User: The target is the major allergen Pru av 1: MGVFTYESEFTSEIPPPRLFKAFVLDADNLVPKIAPQAIKHSEILEGDGGPGTIKKITFGEGSQYGYVKHKIDSIDKENYSYSYTLIEGDALGDTLEKISYETKLVASPSGGSIIKSTSHYHTKGNVEIKEEHVKAGKEKASNLFKLIETYLKGHPDAYN

The starting minibinder is: ESPTEKFFRELKEAVRDRMKDDEELFEEFEKILNYLEDLFQKVEKELEERGTSNMEVETELGFSLEEAFIALMIFIQIYLELYIARQINRAN

Here is the predicted structure of the unmutated complex.
């Protein structure tokens, strides 16, 4: 059993209180409401929404993945940090035992957020994760978010 | 082509190029992006007709442009993590 850790950083035009509220507090309701084809619903299986809560997130009809279960490890509304662990789901396959995620939002000097993320990939048995597979995917995420931010900057009135 | 159409076209092209080795996941991702493009166009059309650029204004669809944008960011993050997990499993 091994652990591979990857740290990444993004930016957003949205300030930390609003971004944290949407991504951490409201996402379970927001995403199924807007994009039910992506996430059909989210439900609490155990807990009250705080640390120790287990949620089951069901993907949209026809998805290859079915569902995932997340365990909330910590939530800090005052410092805009959040961590959870993907403990069950087809995405883990035969290689991964679990994946834990830590996120912290810091106010950007330019008025938005700096999103500091850490991912921990826990493997089963003697499997070794090659950095290239994680890094390439994480960098591709950064490039996609840059496209999004460029689009937002092209609509300056949309952010005021 | 509108700015929104251009943005979603470029986004879909970027995803297609990166997921050439996973056609099934790309197709699922693209289907959802097509749906979101339609929603973004409806939201932006309503805001234009009301003469506002305020992203926080709730539209007749029941959400704001800001909320739609955040949902897009969350969706992209989720599917990219699914992609990474699949690449790890396929390498082993």
């Amino acid at each position: 059993m091994g652990v591979f850790t990857y740290e990444s950083e993004f930016t957003s035009e949205i300030p930390p209180p609003r971004l944290f509220k949407a991504f951490v507090l409201d996402a379970d309701n927001l995403v199924p409401k807007i994009a039910p084809q992506a996430i059909k619903h989210s439900e609490i299986l155990e807990g009250d929404g705080g640390p120790g809560t287990i949620k089951k997130i069901t993907f949209g009809e026809g998805s290859q993945y079915g569902y995932v279960k997340h365990k909330i490890d910590s939530i800090d509304k005052e410092n805009y940090s959040y961590s959870y662990t993907l403990i069950e789901g087809d995405a883990l396959g035969d290689t991964l035992e679990k994946i834990s995620y830590e996120t912290k939002l810091v106010a950007s000097p330019s008025g938005g957020s700096i999103i500091k993320s850490t991912s921990h990939y826990h493997t089963k048995g003697n499997v070794e994760i090659k950095e290239e597979h994680v890094k390439a995917g994480k960098e591709k995420a950064s490039n996609l978010f840059k496209l999004i931010e460029t689009y937002l900057k092209g609509h300056p009135d949309a952010y005021n | 082509e509108s700015p929104t159409e251009k943005f979603f076209r470029e986004l879909k092209e970027a995803v297609r190029d990166r997921m050439k080795d996973d056609e099934e996941l790309f197709e699922e991702f693209e289907k959802i992006l097509n749906y979101l493009e339609d929603l973004f166009q409806k939201v932006e059309k309503e805001l234009e007709e009301r003469g506002t650029s305020n992203m926080e204004v709730e539209t007749e669809l029941g959400f704001s442009l800001e909320e739609a944008f955040i949902a897009l960011m969350i969706f992209i993050q989720i599917y990219l993590e699914l992609y990474i997990a699949r690449q790890i499993n396929r390498a082993n």

All structures and binding effects here are computed by a model, not measured.

Would a variant with the binder swaps S53E and F69L be preferred over the starting design?

Reply: No, neither is predicted to bind better. In a binder loop, E53 rests against target D157, bringing two negative charges close. On helix 3, the smaller L69 keeps target Y151 and L152 but loses I148. Neither swap is kept.

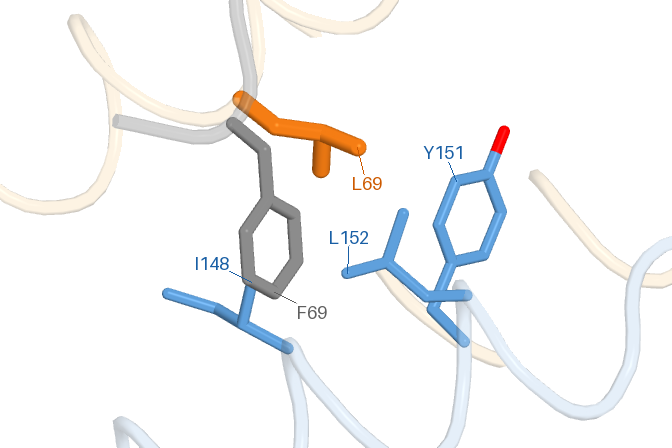
F69L beside target I148, Y151 and L152, with the old side chain gray, the new one orange and target residues blue. Here and below, any dashes link polar atoms that lie close in one sampled model; the discussion ignores those that don't recur across predictions.

User: Is the F69Y and Y83H variant worse at binding than the start?

Reply: No, it is predicted to be equivalent. Y69 also holds target Y151 and L152 without I148. Further along helix 3, position 83 trades a glancing contact with target K140 for one with Y65. The start remains the current lead.

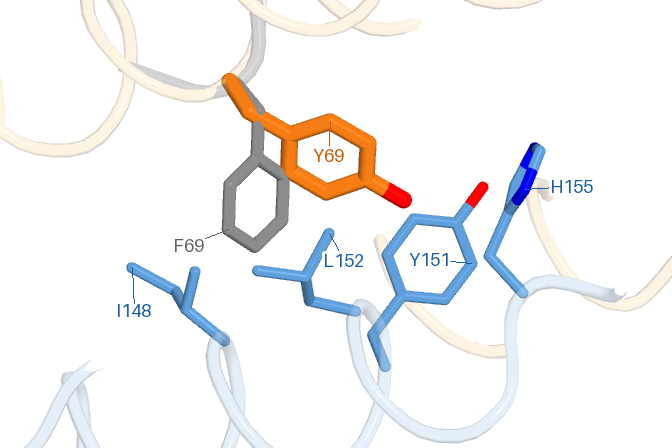
F69Y with target I148, Y151, L152 and H155.

User: Does F7L improve binding over the current lead?

Reply: No, predicted binding is on a par, so the lead stays. On helix 1, leucine meets the same target residues as phenylalanine, L147, I148 and Y151, suggesting that this hydrophobic patch does not require an aromatic partner.

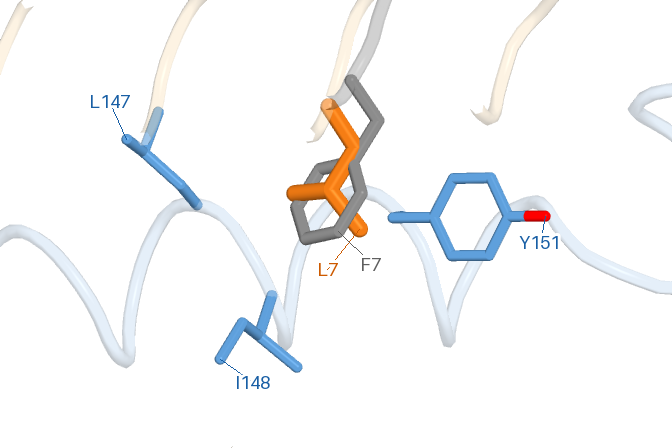
F7L with target L147, I148 and Y151.

User: Would T4I be preferred for engaging the target?

Reply: No, the model favors neither, and T4 stays. This helix 1 threonine hydrogen-bonds to target Y151, whereas isoleucine, lacking a hydroxyl, just leans against it. Binder E44 also loses its bond to Y151, though new nonpolar contact may compensate.

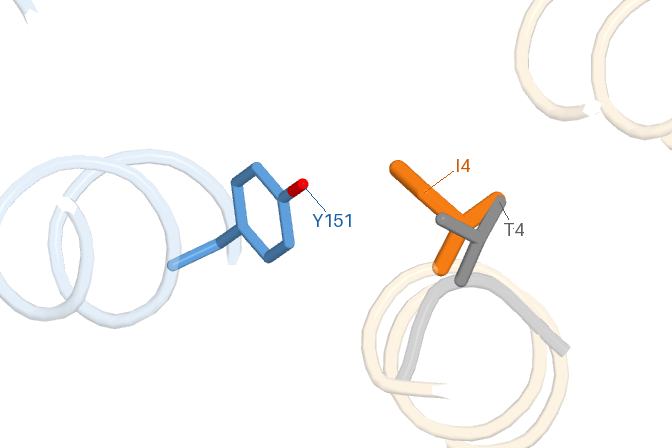
T4I beside target Y151.

User: Is F7L combined with R18I worse than the current lead?

Reply: No, it is predicted to bind better, and both swaps enter the lead. L7 retains target L147, I148 and Y151, while I18, also on helix 1, lies against target K140 and L144 as the arginine does. Since F7L alone is neutral, the gain probably comes from R18I or the pairing. Isoleucine plausibly suits L144 while removing a positive charge beside K140.

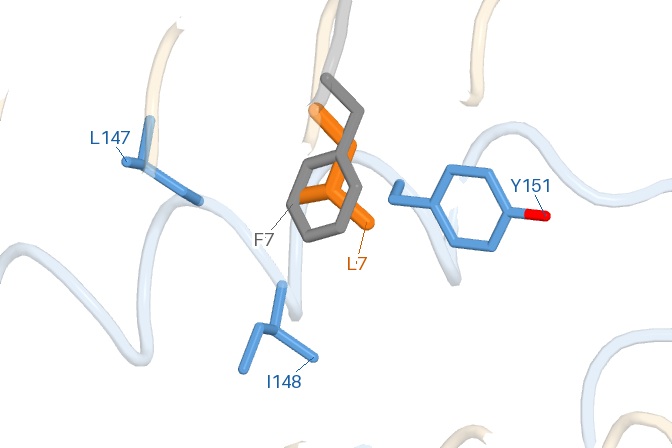
F7L against target L147, I148 and Y151.

User: Compared with that lead, does L80M improve binding?

Reply: Yes, predicted binding improves, and M80 is carried forward. On helix 3, leucine touches target A141 and L144, while methionine reaches G137 and K140 as well. Its longer, flexible side chain seems to fit more fully along this target helix.

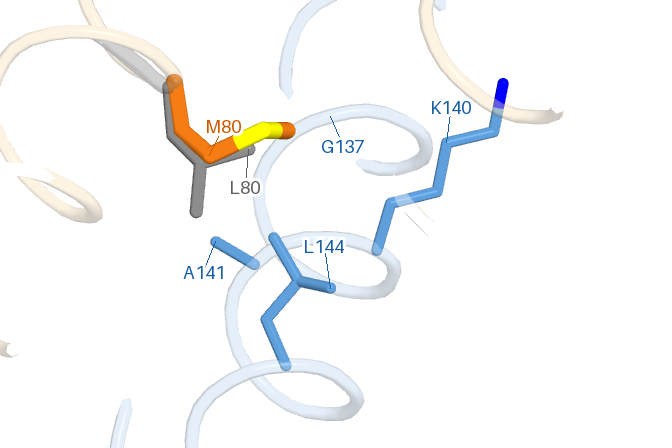
L80M with target G137, K140, A141 and L144.

User: Would L7K with F75M be preferred over the current lead?

Reply: No, the lead is predicted to bind far better, so both are dropped. K7 leaves target L147 and Y151 for H155, and nearby binder P3, T4 and E10 lose contacts with that patch. On helix 3, M75 keeps target V31, A35 and A38 but loses I39. A charge on a hydrophobic patch is a plausible cause, though neither swap is tested alone.

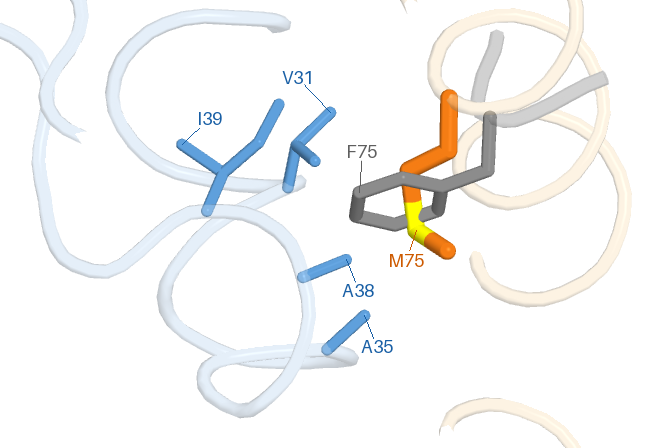
F75M with target V31, A35, A38 and I39.

User: Is A85I worse at binding the target?

Reply: No, it is equivalent in the model, and A85 stays. This helix 3 alanine only grazes target A91 and L96, while isoleucine settles against L96 and I99. However, binder I78 and L82 lose target F59, perhaps cancelling the gain.

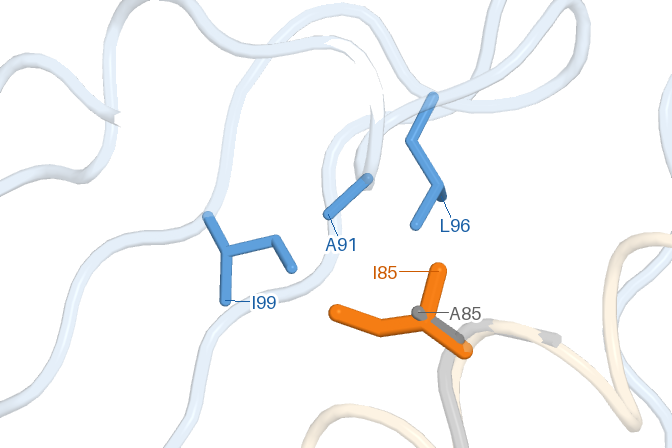
A85I with target A91, L96 and I99.

User: Does pairing E24I with E67Y improve binding?

Reply: No, computed binding is on a par, and neither is kept. On helix 3, Y67 retains target L30, adds A22 and hydrogen-bonds to K21 and D26. On helix 2, position 24 loses its backbone hydrogen bond to target Q64. The effects may offset each other, or both may be small.

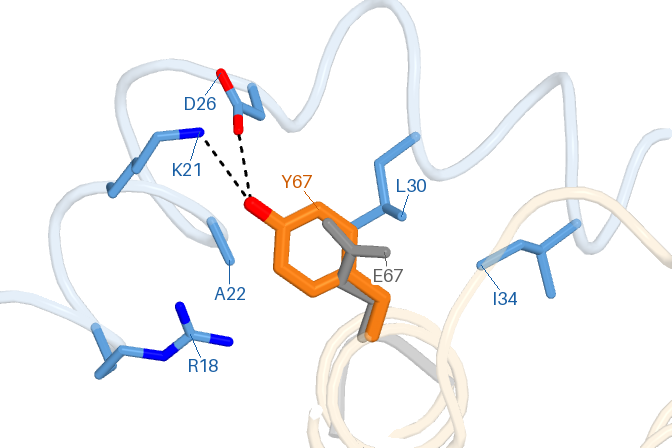
E67Y with target residues including K21, A22, D26 and L30.

User: Would F69I with M73R be preferred over the current lead?

Reply: Yes, it is predicted to bind better and becomes the lead. On helix 3, M73 touches target F145, whereas R73 spans F23, F145 and I148. I69 gives up target I148 but keeps Y151 and L152. Arginine offers a long stem and a charged end that can interact favorably with aromatic rings, and the smaller I69 may make room for it. That is an inference, and the credit belongs to the pair.

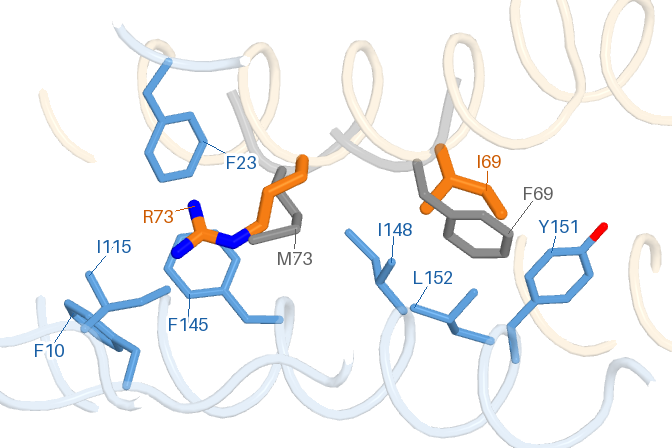
M73R and F69I with target residues including F23, F145, I148, Y151 and L152.

User: Is I70V worse than this new lead?

Reply: No, it is predicted to be equivalent, and I70 stays. The shorter valine keeps target A22 and exchanges L30 for F23, so this helix 3 site appears to accept either branched hydrophobic residue.

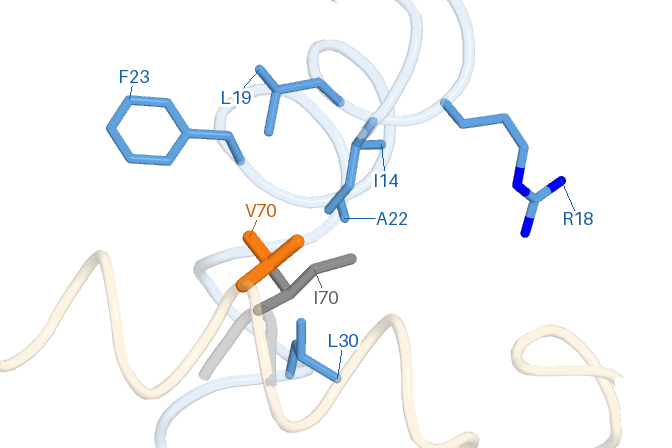
I70V with target residues including A22, F23 and L30.

User: Does I74M improve on the current lead?

Reply: No, modelled binding is level, so I74 remains. Both side chains reach from helix 3 to target F23, A27 and V31. Unlike at position 80, methionine finds no additional partner here.

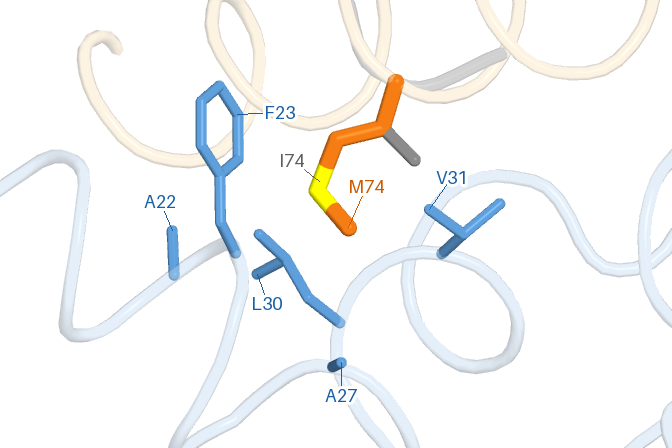
I74M with target A22, F23, A27, L30 and V31.

User: Would the E24D and R86K variant be preferred?

Reply: No, neither design has a predicted edge, and the lead stands. D24 loses the backbone hydrogen bond to target Q64. On helix 3, R86 bonds to target Q64 and Y65, but K86 only to Q64. The lost bonds apparently matter little, perhaps because water competes for them.

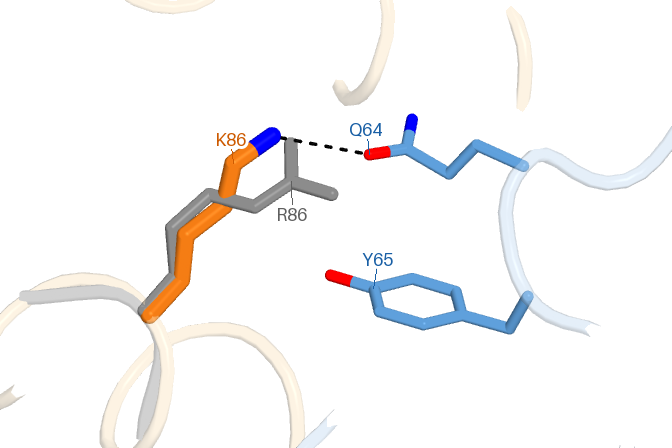
R86K with target Q64 and Y65.

User: Is Y35S worse than the current lead?

Reply: No, it is computed to be equivalent, though it is not adopted. The helix 2 tyrosine lies across target loop residues P36 and Q37, while serine scarcely reaches Q37. Binder L36 gains contact with target I34, and the ring seems dispensable.

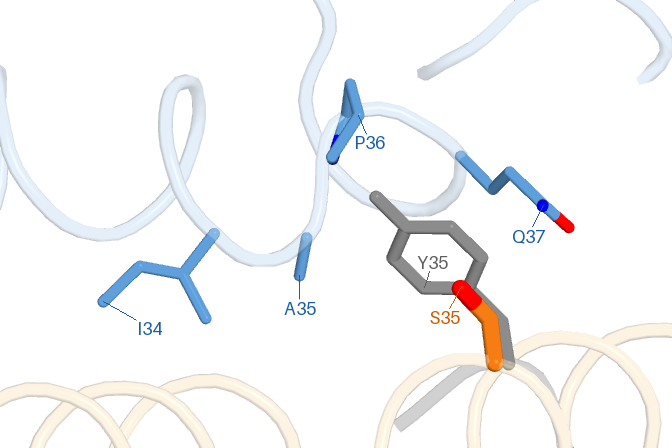
Y35S with target I34, A35, P36 and Q37.

User: Does L11M improve binding?

Reply: No, predicted binding is comparable, and L11 stays. On helix 1, methionine keeps target L144 and L147 and adds I148. Leucine may already cover this hydrophobic patch well enough.

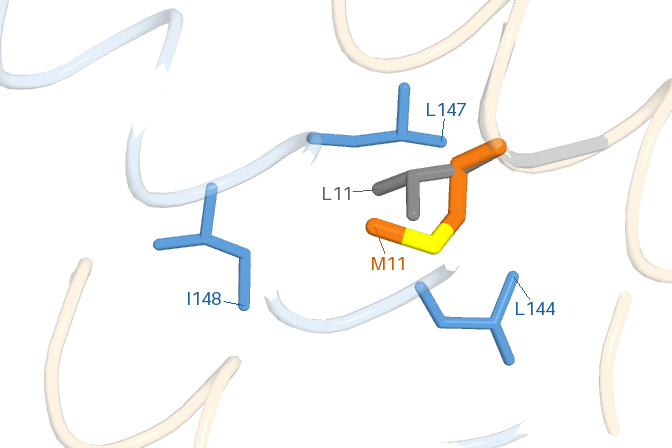
L11M with target L144, L147 and I148.

User: Would E44H with I76R be preferred over the current lead?

Reply: No, the lead is expected to bind far better, and both are discarded. On helix 2, H44 keeps the hydrogen bond to target Y151 but loses the one to H155. On helix 3, R76 stays among target L144, F145 and I148 and adds a bond to the backbone of A141. That bond may not repay the cost of burying a charge, although the two swaps' effects cannot be separated.

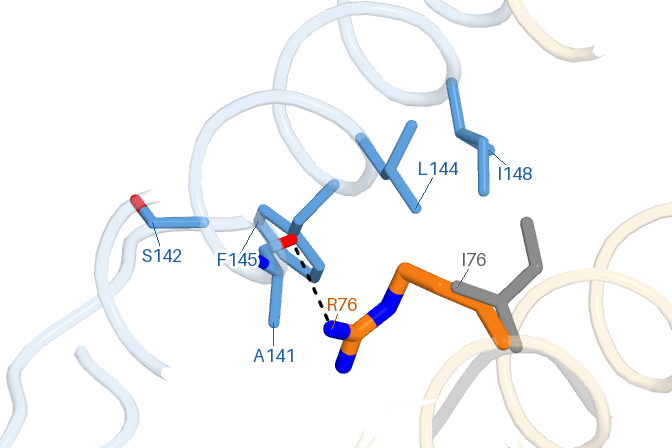
I76R with target A141, S142, L144, F145 and I148.

User: Is the E10F and I74Y variant worse at binding?

Reply: No, it is predicted to be equivalent, leaving the lead unchanged. On helix 1, F10 touches target L147 just as glutamate does. Y74 adds target I39 to F23, A27 and V31, but binder R73 loses target F23 and binder I76 loses target I148. The larger ring may gain contact at its neighbors' expense.

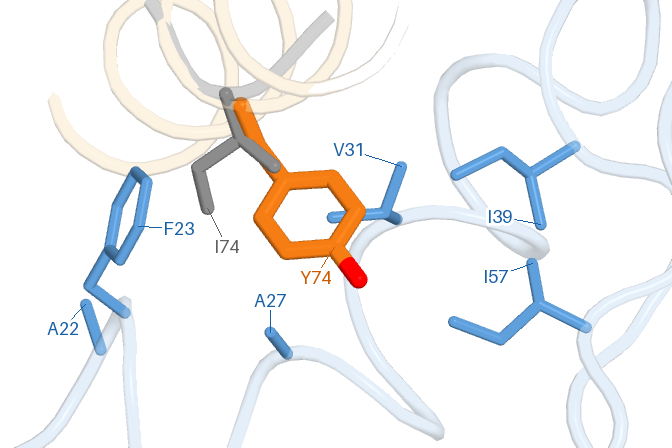
I74Y with target residues including F23, A27, V31 and I39.

User: Which design is best overall?

Reply: The one carrying F7L, R18I, F69I, M73R and L80M, which is predicted to bind far better than the start, with a confidently modelled interface. Its sequence is: ESPTEKLFRELKEAVRDIMKDDEELFEEFEKILNYLEDLFQKVEKELEERGTSNMEVETELGFSLEEAIIALRIFIQIYMELYIARQINRAN

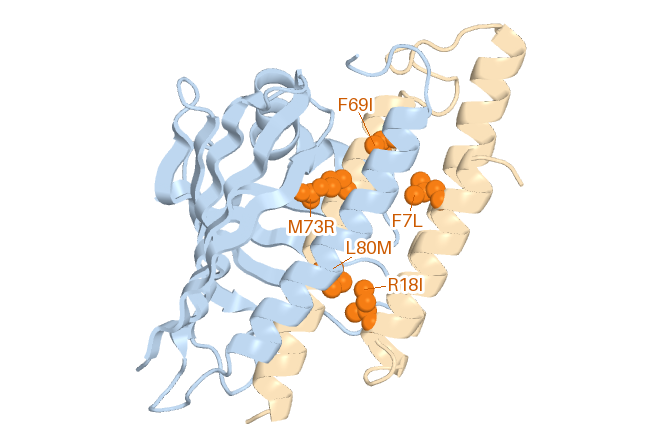
The whole final complex, with the target pale blue, the binder pale orange and side chains that differ from the start as orange spheres.

User: What does this target want from a binder?

Reply: The predictions favor hydrophobic coverage of the target helix running through G137 to L152. Binder L7, L11, V15 and I18 supply it from helix 1, and I69, I76 and the flexible M80 from helix 3. Alongside I69, they favor arginine at 73, against target F23 and F145. Binder positions 70 and 74 cover the patch around target A22 to V31 and tolerate more than one largely nonpolar side chain.

Polar contacts complete the modelled interface: binder E66 pairs with target R18, binder E81 with target K138, Y101 and Y121, and binder N89 with the target loop from A91 to T95. No variant tests these, so their importance is uncertain.

The predictions argue against positive charges at binder positions 7 and 76, although each appears only alongside a second swap. Arginine at 73 suggests that a charge's surroundings matter, and the neutral swaps at 11 and 85 show that extra contacts alone need not improve predicted binding.